# A nanobody against a Paenibacillus HPt domain-containing protein

A tryptophan lies in the largely helical site that this nanobody addresses on an HPt domain-containing protein from Paenibacillus. All structures and binding outcomes here are computed, and none has been measured.

Target sequence: MAHSDDEYNEKLKRIIRQAQTLFLQDAASRMSEVEAGLRQWTEHELSFDETVDLIHRHVHALKGVALTIQYDDIDLVCKQILERVHTVEEDRSTGEGYDDAAEHHEMSEFASELGLLKQLLGQYG

Starting nanobody: QVKLEESGGGLVQAGGSLRLSCAASGRTRYVFAMGWFRQTPGKERELVAAILLGNGNTHYADSVKGRFTISRDNAKSTVYLQMNSLKPEDTAVYYCAAGVIIDSLDYWGPGTQVTVSS

Modelled complex:
């Protein structure tokens, strides 16, 4: 039974490493899209709400996988970003819109969190 | 859109100090991160120090921690790099960079030479 346990553990490690490789490739693509969206927002080609929706979609996708492939730090940062998304979405749904200064502040905070996420992803790649 | 100009470089003896400045002009409203990179011939640019303009949080390369300090003046759209206890290995062209996130390469200054002699 000791050989079976070692064999199963090695198979699991190999599967996780393969999933991590695919995840990092997908994450690089998603981060590129988010960065393009941030740039479009600065050029007034994307609204604040559209940019937050873009961040939401890509970060949610990354969080959905990160923990299962043992990237706990990625999962944590994704959670922080999604909590900010939910706060913005709650404010939007209550009719309390964001003025220009509040949008600028929130996007600055998103940019800080996304920058940390990008750094963490780069450490694994 | 955003223009960056460095100043304060030059020649200094080992152990000395220099203060670099980077003034940003243009559409600086959407610049949320600024930093200093350096490059020696034949090597890729490396991050030296970065600052988040919204909250003032800083990041430093290990090779400069305790010797270099990055700071900001948001009213002047300017960041500074105080370089103390300079070593010959700090010799490089120092570039200011700015963007929306850390490690963004959207805007770069022309660079300023720092030379540290033995």
């Amino acid at each position: 039974m000791a050989h079976s346990d070692d064999e199963y553990n090695e198979k699991l490690k190999r599967i996780i490493r393969q999933a991590q490789t695919l995840f990092l490739q997908d994450a690089a693509s998603r981060m590129s899209e988010v960065e393009a969206g941030l740039r479009q927002w600065t050029e007034h080609e994307l609204s604040f709400d559209e940019t937050v929706d873009l961040i939401h979609r890509h970060v949610h996708a990354l969080k959905g996988v990160a923990l299962t492939i043992q990237y706990d730090d990625i999962d944590l940062v994704c959670k922080q970003i999604l909590e900010r998304v939910h706060t913005v979405e709650e404010d939007r749904s209550t009719g309390e819109g964001y003025d220009d200064a509040a949008e600028h502040h929130e996007m600055s905070e998103f940019a800080s969190e996304l920058g940390l996420l990008k750094q963490l992803l780069g450490q694994y790649g | 859109q955003v223009k960056l100009e460095e100043s304060g470089g030059g020649l200094v003896q080992a152990g000395g100090s220099l203060r670099l400045s980077c003034a940003a002009s243009g559409r600086t409203r959407y610049v949320f991160a600024m930093g200093w990179f350096r490059q020696t011939p034949g090597k890729e640019r490396e991050l030296v120090a970065a600052i988040l303009l919204g909250n003032g949080n800083t990041h430093y390369a290990d090779s400069v921690k305790g010797r270099f300090t990055i700071s900001r003046d948001n009213a002047k759209s300017t960041v500074y790099l105080q370089m103390n206890s300079l070593k010959p290995e700090d010799t490089a062209v120092y570039y200011c960079a700015a963007g929306v996130i850390i490690d963004s390469l959207d805007y770069w200054g022309p660079g300023t030479q720092v030379t540290v002699s033995s």

Numbering is sequential along each chain, without an antibody scheme. The tryptophan is the target's Trp41, and the binder meets it and the surrounding surface with its three variable loops, CDR1, CDR2 and CDR3. Each mutant carries one edit and is compared with the baseline, the best design so far.

## CDR3 and CDR1 at the helices

With Ile101Leu in place, predicted binding is weaker than for the baseline. The binder's Ile101, in CDR3, lies against the target's Glu35 and Ala111, whereas the leucine mutant cannot be placed reliably on the target. Leucine is the same size but branches farther from the backbone, so shape probably matters here.

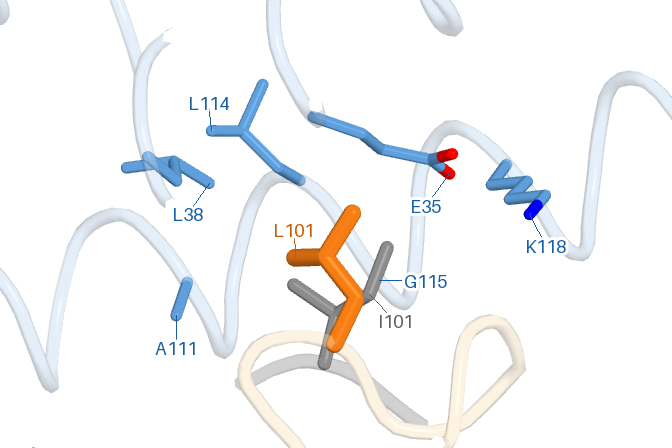
Ile101Leu near the target's Glu35, Leu38 and Ala111, with the old side chain gray, the new one orange and target residues blue. Dashes in these pictures mark polar contacts in a single prediction; the discussion ignores those that don't recur across predictions.

The Asp106Tyr mutant is predicted to have lower affinity. Asp106, also in CDR3, forms a salt bridge with the target's Arg39. Tyrosine substitutes a bulky, neutral ring for the carboxylate, which may explain why no dependable binding position emerges.

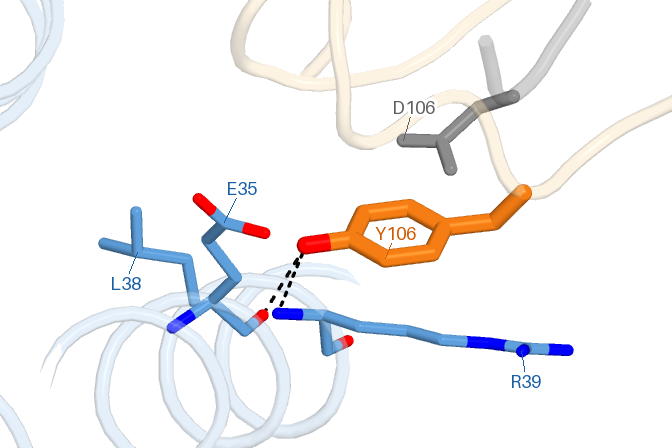
Asp106Tyr with the target's Glu35, Leu38 and Arg39.

Carrying Arg29Asn, the nanobody is expected to be a weaker binder than the baseline. Arg29 in CDR1 forms a salt bridge with the target's Asp100, rests against the target's His104 and hydrogen-bonds to that histidine through the backbone. Asparagine is shorter and uncharged, so it cannot supply the salt bridge, and the mutant's placement is uncertain.

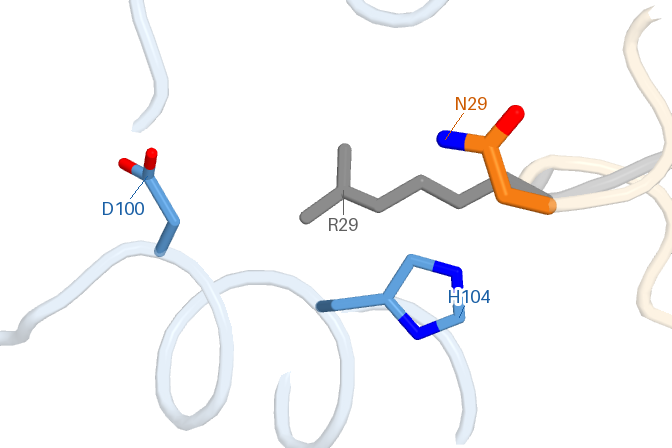
Arg29Asn with the target's Asp100 and His104.

## CDR2 and the target's Ser112

Predicted binding strength for Leu52Asn is higher than for the baseline. Both side chains sit against the target's Ser112, but an amide may suit that polar neighbor better than a hydrocarbon does. CDR3 also gains contacts: Ile101 settles against the target's Leu38, and the binder's Ser104 hydrogen-bonds to the target's Arg39. The benefit may therefore be partly indirect. Asn52 joins the baseline.

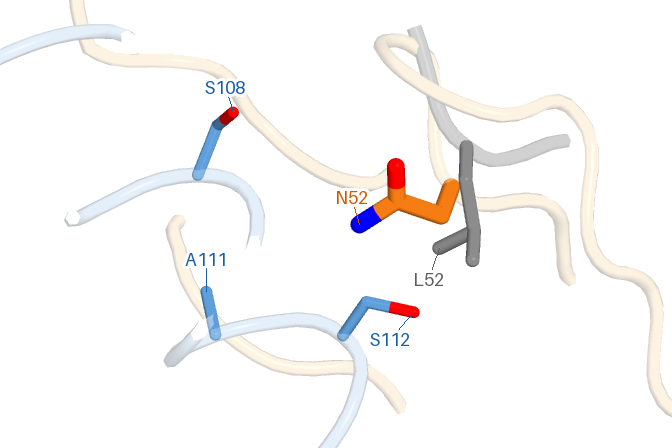
Leu52Asn with the target's Ser108, Ala111 and Ser112.

After Asn57Thr, computed affinity stays about level with the baseline. Either small polar side chain only grazes the target's Ser112, so the exchange apparently has little to disturb. Asn57 stays.

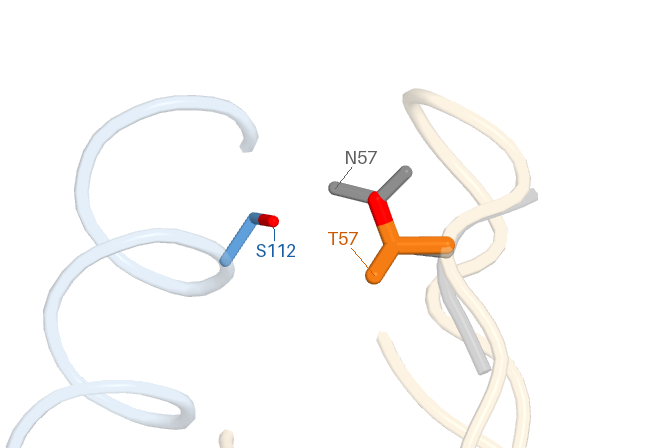
Asn57Thr with the target's Ser112.

## Charged side chains in CDR1 and CDR3

With Arg27Leu in place, modelled binding is weaker than for the baseline. Arg27 in CDR1 only brushes the target's Thr42, and leucine makes no lasting contact. In CDR3, Ile101 also loses its contact with the target's Leu38. The faint local contact hardly explains the result, and a shift in how the whole binder sits may contribute.

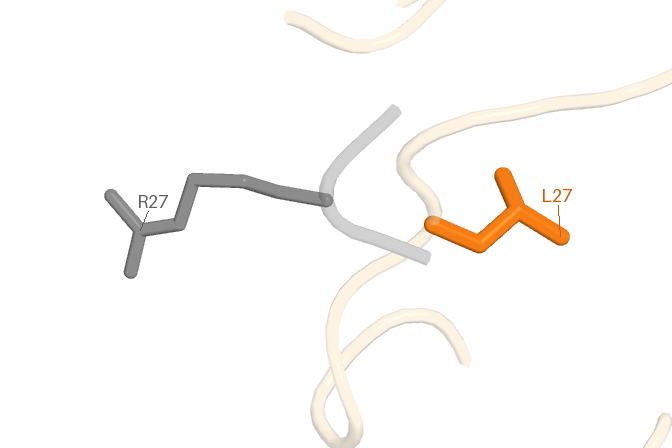
Arg27Leu, with the old binder laid onto the new pose and no target residue near enough to draw.

Asp106Glu is predicted to preserve affinity. Glutamate is longer by a methylene group but keeps the salt bridge to the target's Arg39. Together with the tyrosine mutant, this suggests that negative charge matters more than exact length. The baseline retains Asp106.

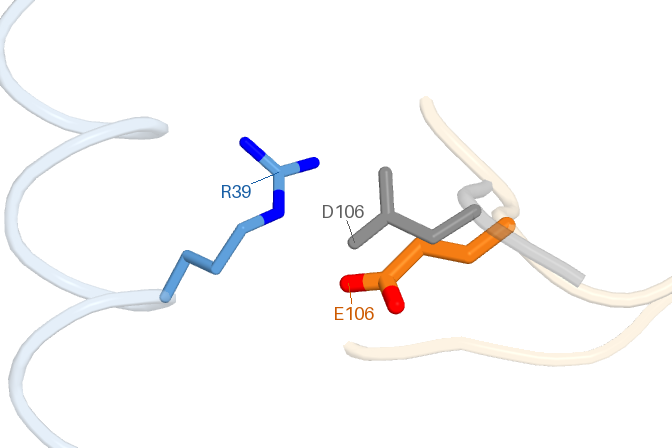
Asp106Glu with the target's Arg39.

Carrying Arg29Asn, now alongside Asn52, the nanobody is expected to bind far more weakly than the baseline. The arginine still engages the target's Asp100 and His104, and the asparagine mutant again has no reliable placement. The CDR2 edit evidently does not make up for this loss.

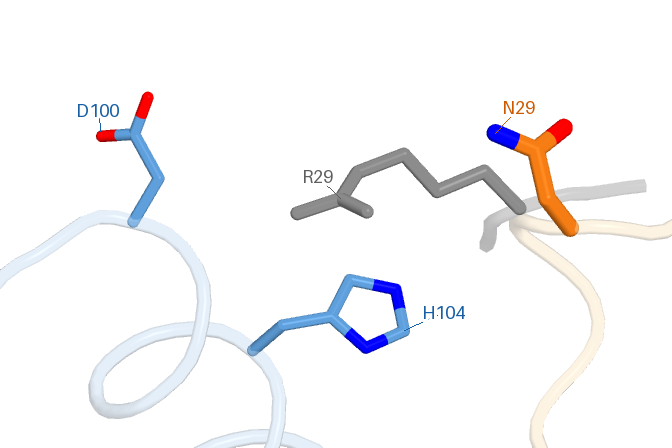
Arg29Asn with the target's Asp100 and His104.

## Side-chain size and shape in CDR3 and CDR1

Predicted binding strength for Ile102Val is about level with the baseline. Ile102 in CDR3 makes only glancing contact with the target's Gly115 and Gln119. The smaller valine still skims Gly115, while the binder's Asp103 comes to rest against Gln119. These small rearrangements bring no clear advantage, and Ile102 stays.

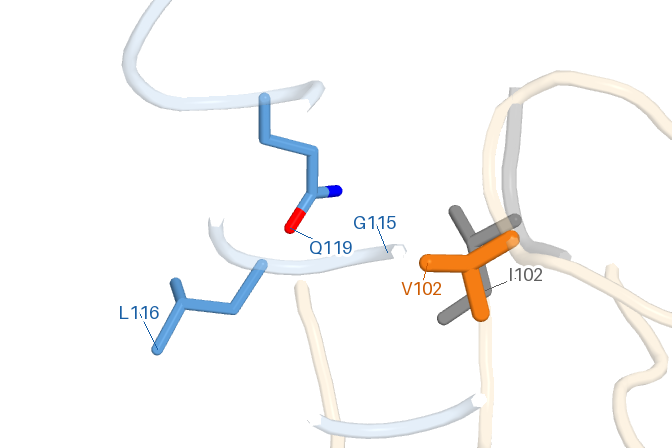
Ile102Val with the target's Gly115, Leu116 and Gln119.

After Phe32Tyr, the binder shows a large loss in predicted affinity. Phe32 in CDR1 nestles among the target's Trp41, His104, Met107, Ser108 and Ala111. Tyrosine keeps most of this packing and hydrogen-bonds to His104, and the binder's Tyr30 gains a hydrogen bond to the target's His44. However, the binder's Ile101 loses touch with the target's Leu38. One reading is that the pocket cannot take a hydroxyl without displacing the binder. Added hydrogen bonds need not improve an interface.

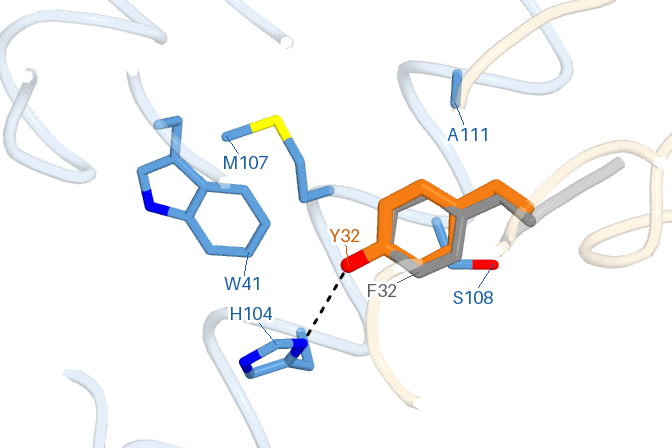
Phe32Tyr with the target's Trp41, His104, Met107, Ser108 and Ala111.

With Ile101Thr in place, predicted binding is much weaker than for the baseline. Isoleucine lies against the target's Leu38, while the threonine mutant finds no dependable position. Threonine branches like isoleucine but is smaller and polar. Since leucine also fares poorly, this position seems to need both isoleucine's shape and its nonpolar bulk.

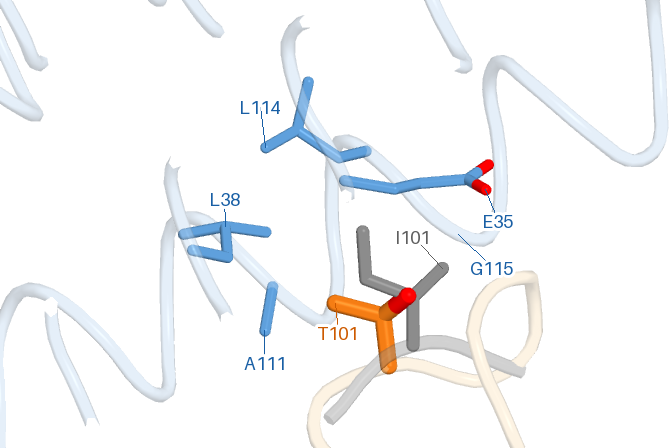
Ile101Thr, with the mutant laid onto the earlier design's pose, near the target's Glu35, Leu38 and Ala111.

Arg29Gly is predicted to lower affinity sharply. Glycine removes the side chain that pairs with the target's Asp100 and lies along its His104, and the arrangement of the complex becomes uncertain. Glycine may also loosen the loop, but what it shares with asparagine is the loss of arginine's reach and charge.

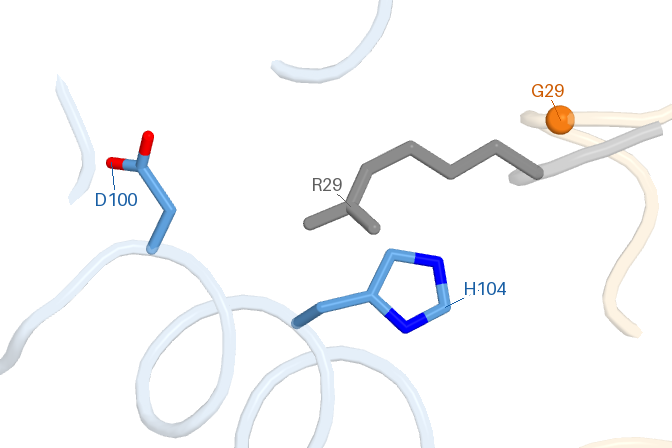
Arg29Gly with the target's Asp100 and His104.

Carrying Ile102Thr, the nanobody is expected to bind about as well as the baseline. Like valine, threonine just skims the target's Gly115 and gives up the light contact with Gln119. The substitution that is so costly at position 101 is tolerated next door, presumably because this side chain contributes little packing. Ile102 is kept.

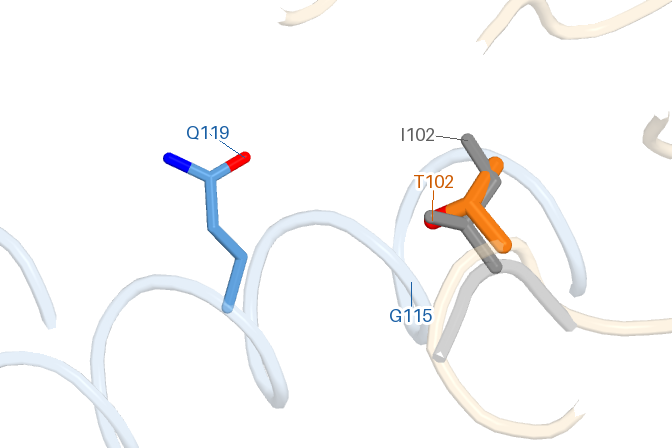
Ile102Thr with the target's Gly115 and Gln119.

Predicted binding strength for Val100Leu is higher than for the baseline. The binder's Val100, in CDR3, rests on the target's Leu38. Leucine keeps that contact and extends to the target's Arg39 and Thr42, probably covering surface that valine is too short to reach. Even these polar residues have carbon atoms against which leucine can pack. Leu100 is carried forward.

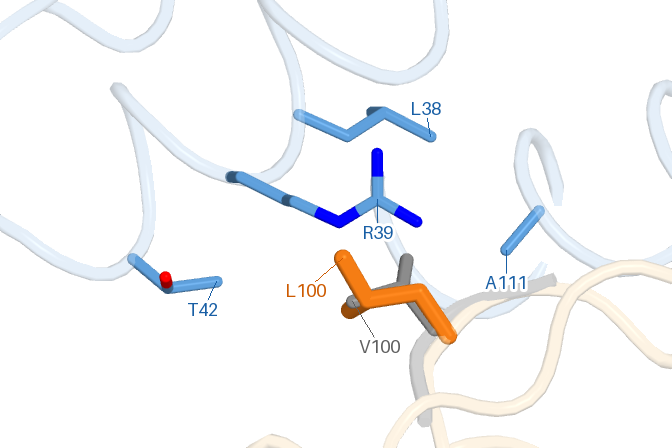
Val100Leu with the target's Leu38, Arg39, Thr42 and Ala111.

After Phe32Ile, the binder shows a steep drop in computed affinity. The phenyl ring spans the target's pocket from Trp41 to Ala111, whereas the isoleucine mutant cannot be positioned with any certainty. Hydrophobicity alone seems insufficient. Taken with tyrosine, the result points to a need for a flat ring without a polar tip.

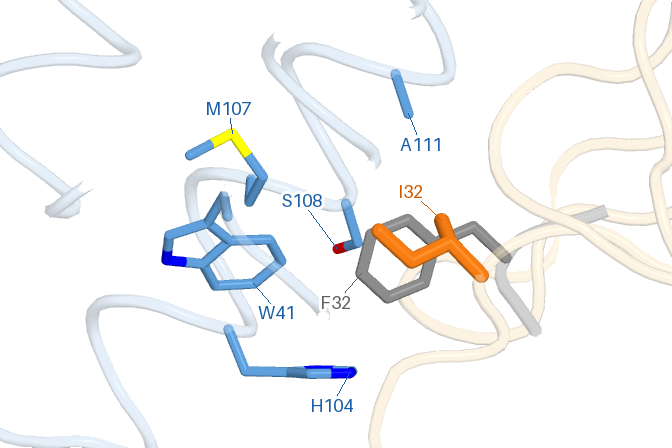
Phe32Ile with the target's Trp41, His104, Met107, Ser108 and Ala111.

## The target helix from Ser112 to Gln119

With Asn52Tyr in place, predicted binding is stronger than for the baseline. Tyrosine, like asparagine, lies against the target's Ser112, and the binder's Asn57 now hydrogen-bonds to that serine. In CDR1, Arg27 gains a salt bridge to the target's Glu43 and a hydrogen bond to the backbone of its Thr42, although the binder's Ile101 loses a contact with the target's Leu114. Tyrosine offers a broad surface while retaining a polar group, and it may help by reseating the binder. Tyr52 enters the baseline.

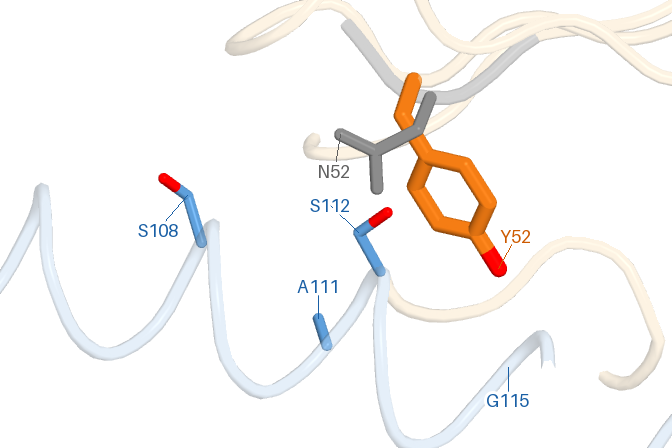
Asn52Tyr with the target's Ser108, Ala111, Ser112 and Gly115.

Asp103Glu is predicted to leave affinity about unchanged. Asp103 in CDR3 lies against the target's Lys118, and the longer glutamate also reaches the target's Gln119. The added contact brings no evident gain, so Asp103 stays.

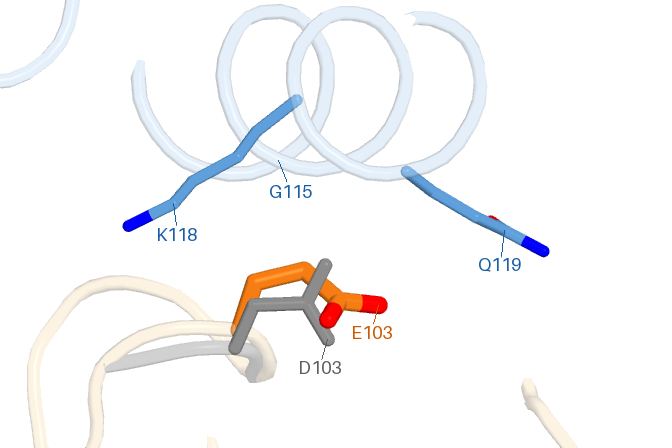
Asp103Glu with the target's Gly115, Lys118 and Gln119.

## The whole interface

The best design combines Leu52Tyr, reached by way of asparagine, with Val100Leu. It is predicted to bind far better than the starting nanobody, and its interface is modelled with confidence.

Final nanobody: QVKLEESGGGLVQAGGSLRLSCAASGRTRYVFAMGWFRQTPGKERELVAAIYLGNGNTHYADSVKGRFTISRDNAKSTVYLQMNSLKPEDTAVYYCAAGLIIDSLDYWGPGTQVTVSS

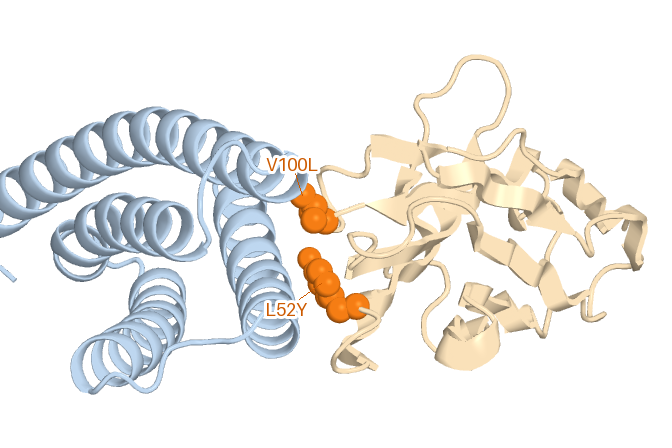
The final complex, with the target pale blue, the binder pale orange and the side chains that differ from the start as orange spheres.

In CDR1, the predictions favor phenylalanine at binder position 32, filling the pocket beside the target's Trp41, and arginine at 29, reaching the target's Asp100 and His104. Arginine is also preferred to leucine at 27, where it pairs with the target's Glu43 in the final model.

In CDR3, they favor leucine at 100 and isoleucine at 101, both against the target's Leu38, and an acidic residue at 106 opposite the target's Arg39. In CDR2, they favor tyrosine at 52, against the target's Ser112. Binder positions 57, 102 and 103 tolerate the modest substitutions tried.

The edits to avoid, on these predictions, are those that remove the charge at binder position 27, 29 or 106, alter the shape or polarity of Ile101, or replace the plain ring of Phe32 with a hydroxylated ring or a branched chain.